# A helical minibinder for a Vallitalea HAD hydrolase-like protein

This site on the HAD hydrolase-like protein from Vallitalea mixes nonpolar methionine and isoleucine side chains with charged residues and exposed backbone. A binder has to cover the greasy surface while leaving the polar groups with either water or a new partner.

Target sequence: MINNIIFDFDGTLVDTSEGIIKSMHYAFDKLNIPRVTDQEIRGVIGPPLPRMLEILLKTNDDELVLKCTNYFRERYSNDGLRELEMYPGVSETLINLYEEDINLYIVTSKPHMFVIDITEKLQMINYFKDISGIMINGKDLNKANRIERLVNKHELIKEETIMVGDRCEDIIAAKHNDIKCIGVNYGYGKNKDLLEEGACLTINSLKDILNYIRVSN

The starting design is a helical minibinder of 65 residues: GLSLEEKIELIRALWEEHKRTGSEEVFQAALAVVKQVWGSGNYEFTVKADEIFHEATELYFALRQ

Predicted complex (target, then binder):
Amino acid sequence: MINNIIFDFDGTLVDTSEGIIKSMHYAFDKLNIPRVTDQEIRGVIGPPLPRMLEILLKTNDDELVLKCTNYFRERYSNDGLRELEMYPGVSETLINLYEEDINLYIVTSKPHMFVIDITEKLQMINYFKDISGIMINGKDLNKANRIERLVNKHELIKEETIMVGDRCEDIIAAKHNDIKCIGVNYGYGKNKDLLEEGACLTINSLKDILNYIRVSN
Amino acid sequence: GLSLEEKIELIRALWEEHKRTGSEEVFQAALAVVKQVWGSGNYEFTVKADEIFHEATELYFALRQ
């Protein structure tokens, strides 16, 4: 029986790539750094922004990464928060899960303020019992630890809980918590074999989770 | 316009009002000011706004249980 679902956000519930790509362009332009391709940016969406920048810039220069992060967040908070699209079937799926009394949660590497603003604007915040985004002070970025705290806070039964995500980071974090993870094929991590990484299954649309829940319950 | 420091104090005041009233309008006003601080590009003040907002929303979800 599955009673609890923990979702990633970017690449799982909402396609946030437009806002991220445009804010990355802005930040690179401000620092006179040559732009990278949209596909390169899309391919690294998942970890916290500083890690994305380390990968894209091929650097461990903390000062450069911080400057780039600040320009990115400036543009994202002003404009990028509206440059998004909910994946097909997500709204209907969340409503159906909520009406079936499934407890819904978000754990994301996206800054907390951003995920709260977006979920409120998209009128989905009230379907969730809790939403956990990162703090931008650089503390508490480990997704497995943040899932563990959410599990403890809400006293979730791990055998009744699944994680849903689009990247290996989600699968790894779920595994550390002894929670099954369903991979979605439509997100930013689609160049990886999610089953090989340890997902218990993969789905091509979020609404397919309803069949999984109904068979398991 | 308000300075960044004045915006931080406004966020605190709006959060206290939201705790007392539960007002959705007050929540949206606080969120709007937080976004203005983030939009300034000033890291120090953005971190302050982030910490205040994170604490407020943790309480918000806890009270909805």

All structures and outcomes here are computed rather than measured, with each effect drawn from a comparison of predicted interfaces. Each design edits the parent sequence, meaning the best binder so far.

## 1. Y60M

Y60M, in binder helix 3, leaves the ranking about the same. The tyrosine only grazes target N126, and the methionine similarly grazes target I125. With so little contact, the aromatic ring appears dispensable here. The parent sequence keeps Y60.

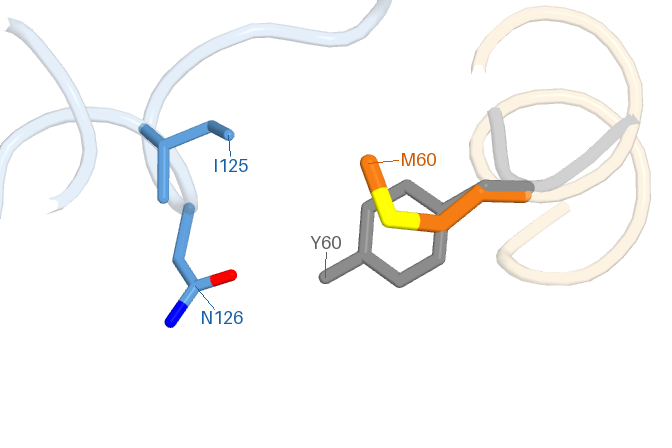
Y60M beside target I125 and N126, with the old side chain gray, the new one orange and target residues blue. Each close-up shows one of several predicted models, with close polar atoms joined by dashes; only those that persist from model to model count as bonds in the text.

## 2. L31K

With L31K in helix 2, the design comes out roughly level with the parent sequence. Leucine rests against target M113 and D117, whereas lysine forms salt bridges with target D117 and E120. Binder V34 also loses touch with M113. The charge pairing may only repay the lost nonpolar contact, and L31 stays.

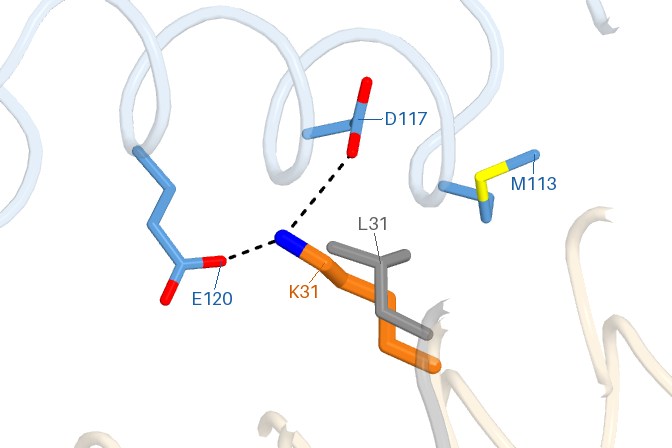
L31K with target M113, D117 and E120.

## 3. F61Y

F61Y, near the end of helix 3, ranks worse. Both rings contact target I116, D130 and I131, but tyrosine gives up target I125 and meets K129 instead. The added hydroxyl may be hard to accommodate among the isoleucines, shifting the ring. The edit is dropped.

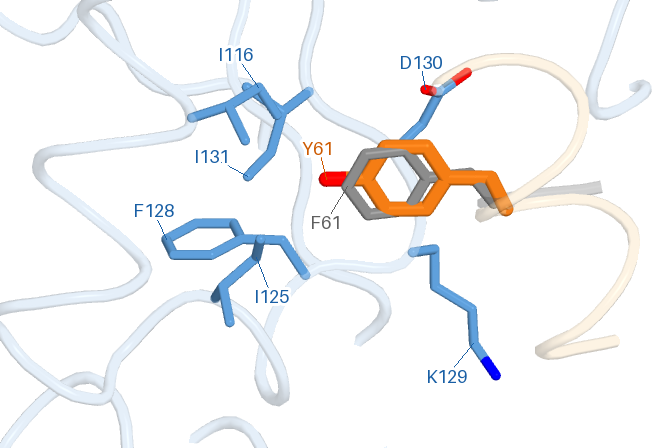
F61Y among target I116, I125, F128, K129, D130 and I131.

## 4. H18Y

The helix 1 edit H18Y is favored by the calculation. Neither side chain makes a lasting contact with the target. Elsewhere, binder Q65 settles against target K129, and binder R64 loses its hydrogen bond to the backbone of target F128. These shifts do not clearly explain the gain. Y18 joins the parent sequence.

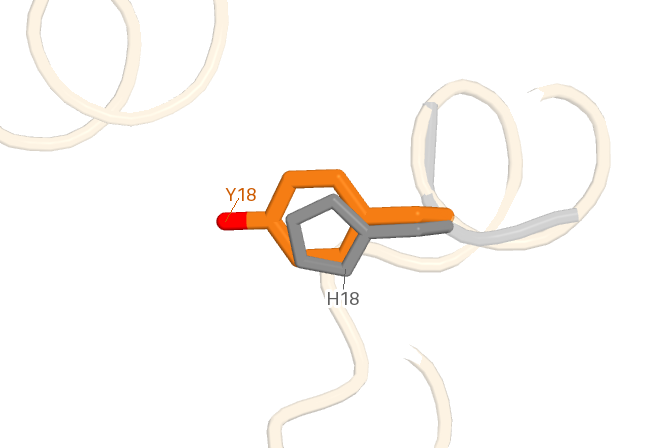
H18Y, with no target residue near enough to draw.

## 5. F27Y

Predicted affinity falls with F27Y in helix 2. Phenylalanine lightly touches target I116, and tyrosine brushes both I116 and E120. Along the same helix, binder Q28, L31 and V34 lose their packing against target E120, D117 and M113, respectively. This suggests that the hydroxyl disturbs how the helix sits, and F27 is retained.

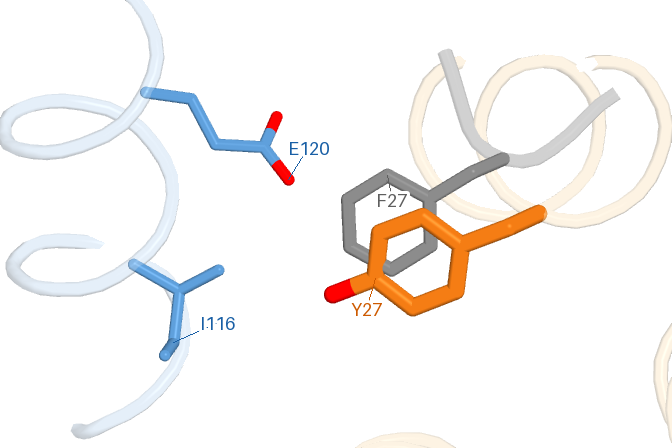
F27Y near target I116 and E120.

## 6. F53Y and Y60S

Together, the helix 3 edits F53Y and Y60S rank far worse. Binder F53 lies across target H112, M113 and I116, and tyrosine loses H112 from that set. Binder Y60 leans on target I125 in the current parent sequence, while the short serine has no stable partner. Weaker packing at both places could account for the drop, but the shares cannot be separated. Neither edit is kept.

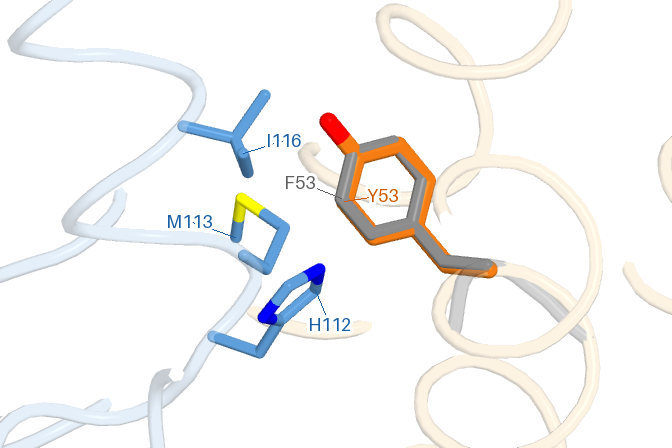
F53Y with target H112, M113 and I116.

## 7. Q28E and F53E

Combining Q28E in helix 2 with F53E in helix 3 is expected to hurt. Binder Q28 lies against target E120 and hydrogen bonds to it. Glutamate, which shares the charge of E120 and lacks the amide donor, loses that contact. At binder position 53, glutamate only skims target H112 and M113 and leaves I116. Either new acid could be responsible, and both are discarded.

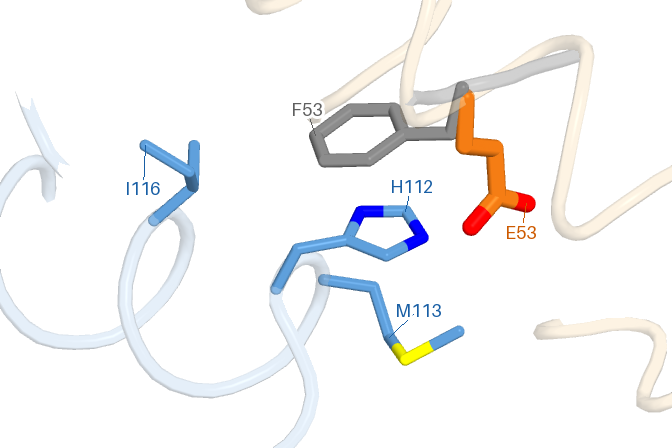
F53E beside target H112, M113 and I116.

## 8. D50V

D50V, in helix 3, comes out far behind in the prediction. The aspartate sits against target I136 and hydrogen bonds to its backbone. Valine cannot make that bond and contacts target M113 and M135 instead. Binder Y43 takes up a bond to the I136 backbone but leaves target L66 and N70, while binder W38 trades target R73 for S77. Losing the aspartate seems to rearrange this end of the interface, so the parent sequence keeps D50.

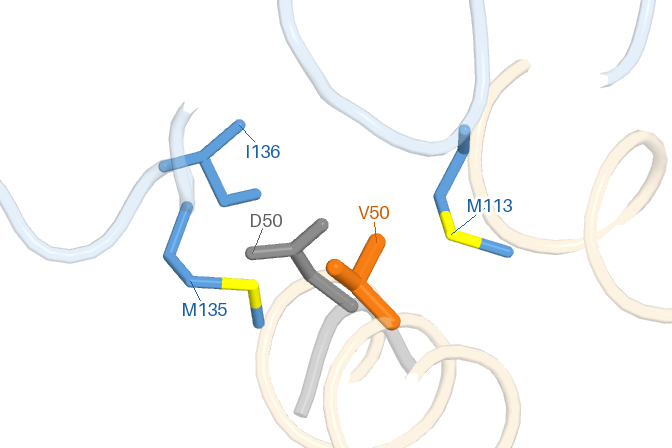
D50V with target M113, M135 and I136.

## 9. R64N

R64N, at the end of helix 3, makes little difference to the ranking. Arginine touches target N126 and hydrogen bonds to it, while the shorter asparagine holds no persistent contact. A bond at the rim may be worth little because water readily replaces it. R64 remains.

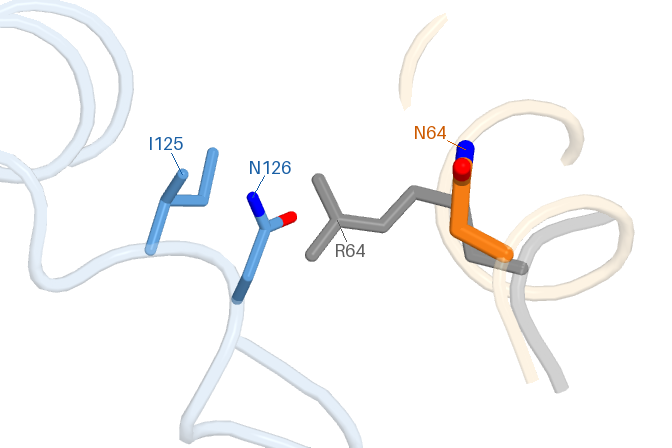
R64N near target I125 and N126.

## 10. W38F and E58D

The design carrying W38F in helix 2 and E58D in helix 3 ranks better. Phenylalanine keeps the tryptophan's contacts with target M113, F114 and I136 and gives up R73 and P111. Binder E58 has no steady partner, but D58 forms a salt bridge with target K153. Binder V47 also gains contact with target N137.

The smaller ring may fit the nonpolar patch more comfortably, or the shorter acid may place its charge better. Neither edit is tested alone, and both enter the parent sequence.

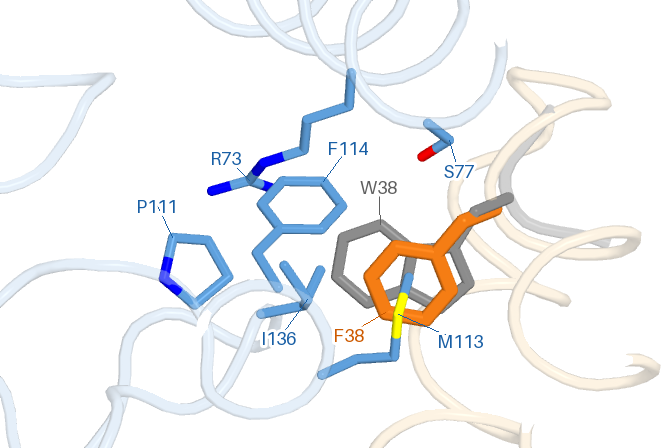
W38F among target R73, S77, P111, M113, F114 and I136.

## 11. F61I

The calculation disfavors F61I in helix 3. Phenylalanine spans target I116, I125, K129, D130 and I131, whereas isoleucine reaches only I131. Binder R64 gains a salt bridge with target E120, but binder D58 comes close to the like charge of target D130. Nonpolar character alone appears insufficient without the ring's reach and flat shape. F61 stays.

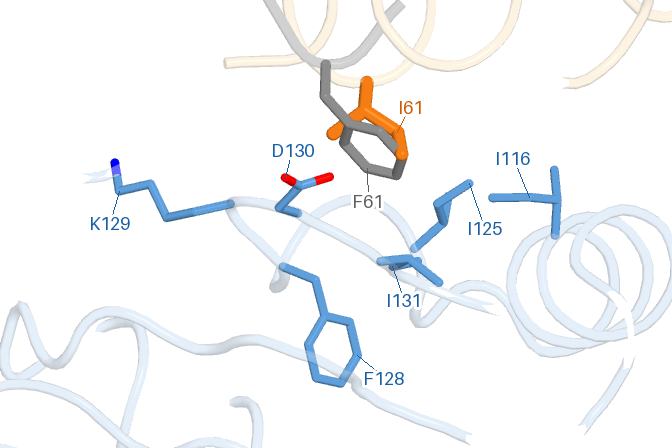
F61I with target I116, I125, F128, K129, D130 and I131.

## 12. Y60D

Y60D, in helix 3, ranks worse than the parent sequence. Aspartate loses the tyrosine's contact with target I125, and binder F27, Q28 and T57 lose packing against target I116, E120 and H112, respectively. Since methionine is tolerated in an earlier parent sequence, the likely problem is a short, charged side chain where some nonpolar bulk is useful. The edit is set aside.

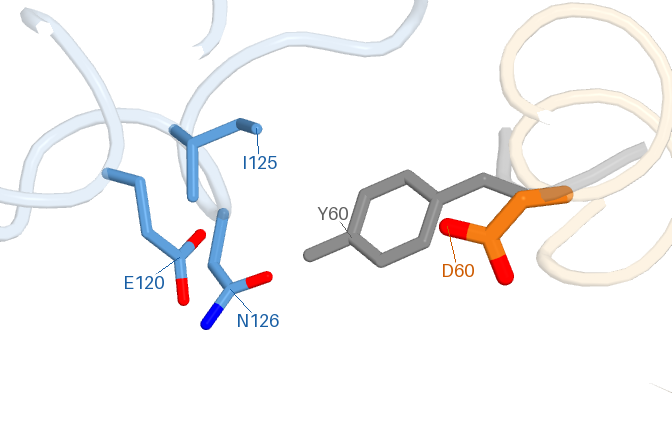
Y60D near target E120, I125 and N126.

## 13. D50A

With D50A in helix 3, predicted affinity falls. Alanine still touches target I136 but cannot hydrogen bond to its backbone, and binder F53 slips off target H112. Alanine and valine both remove this bond and both rank worse, which points to the carboxylate as the useful feature. D50 is retained.

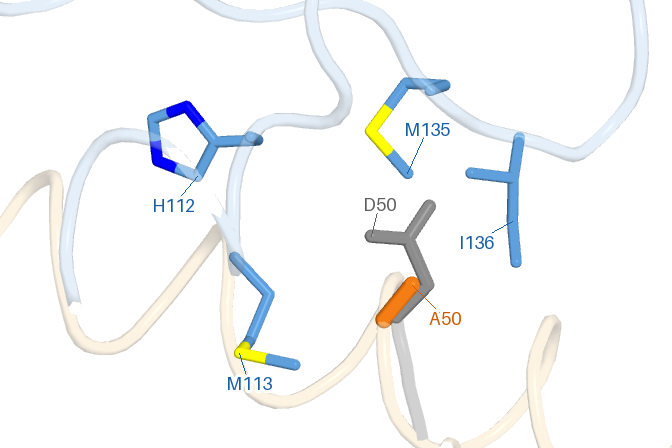
D50A with target H112, M113, M135 and I136.

## 14. F53T

The helix 3 edit F53T comes out behind in the prediction. Where phenylalanine covers target H112, M113 and I116, threonine makes only glancing contact with M113. Binder L31 also moves from target M113 and D117 to I116. This single edit supports the inference that the patch needs a large nonpolar face, and F53 stays.

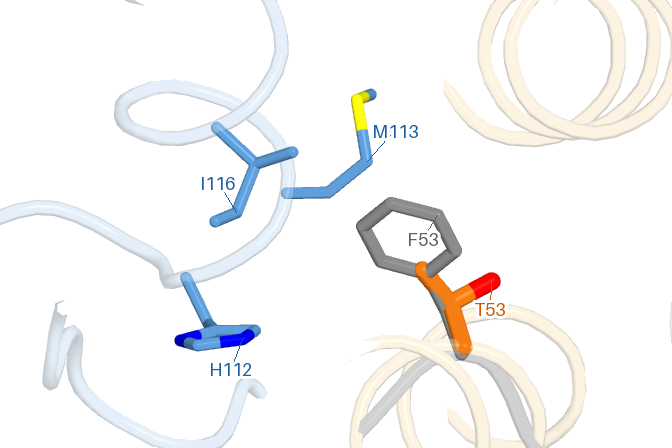
F53T beside target H112, M113 and I116.

## 15. A30L

Predicted affinity rises with A30L in helix 2. Neither alanine nor leucine has a stable target contact, and binder F27 and V34 lose their contacts with target I116 and M113, respectively. The interface therefore offers no clear explanation, although leucine might alter packing within the binder. L30 is carried forward.

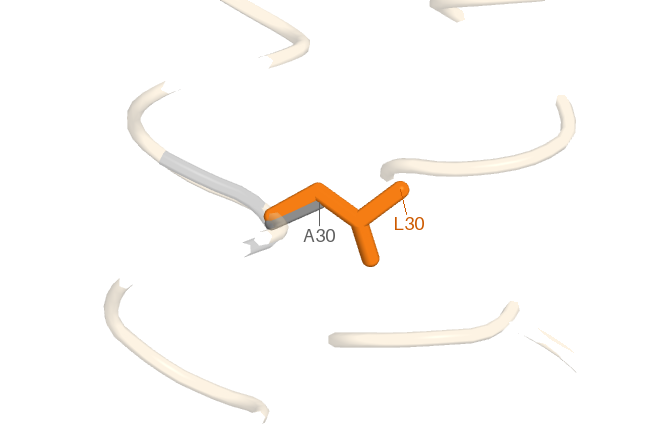
A30L, with no target residue close enough to show.

## What the predictions favor at this site

The best design carries H18Y, A30L, W38F and E58D. It ranks far better than the start, and its interface is predicted with confidence.

Final sequence: GLSLEEKIELIRALWEEYKRTGSEEVFQALLAVVKQVFGSGNYEFTVKADEIFHEATDLYFALRQ

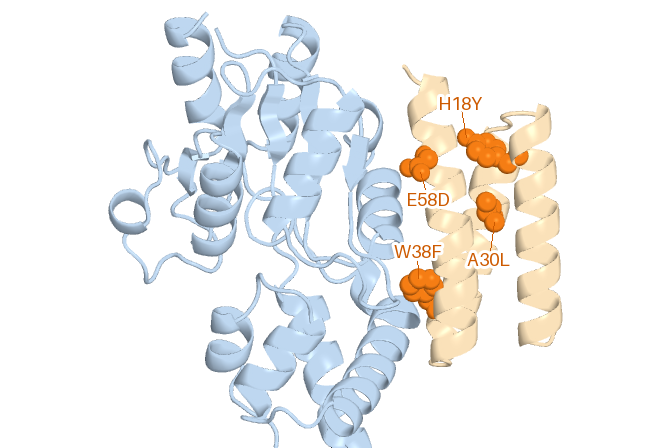
The final complex, with the target pale blue, the binder pale orange and side chains that differ from the start as orange spheres.

The predictions favor a helix 3 that presents phenylalanine at binder position 53, over target H112, M113 and I116, and at 61, among target I116, I125 and I131. They also favor aspartate at binder position 50, bonded to the backbone of target I136. Every design that replaces one of these ranks worse. Binder position 60 accepts tyrosine or methionine, and 64 accepts arginine or asparagine.

On helix 2, binder F38 covers target M113, F114 and I136. It is favored together with binder D58, which pairs with target K153. Binder Q28 and K35 meet target E120 and D117, though neither is tested alone, and binder position 31 takes leucine or lysine. Away from the interface, binder Y18 and L30 are expected to help for reasons the contacts do not reveal.

The predictions argue against shrinking the rings at binder positions 53 and 61, adding a ring hydroxyl at 27 or 61, placing aspartate at 60, or exchanging the carboxylate at 50 for a small nonpolar side chain.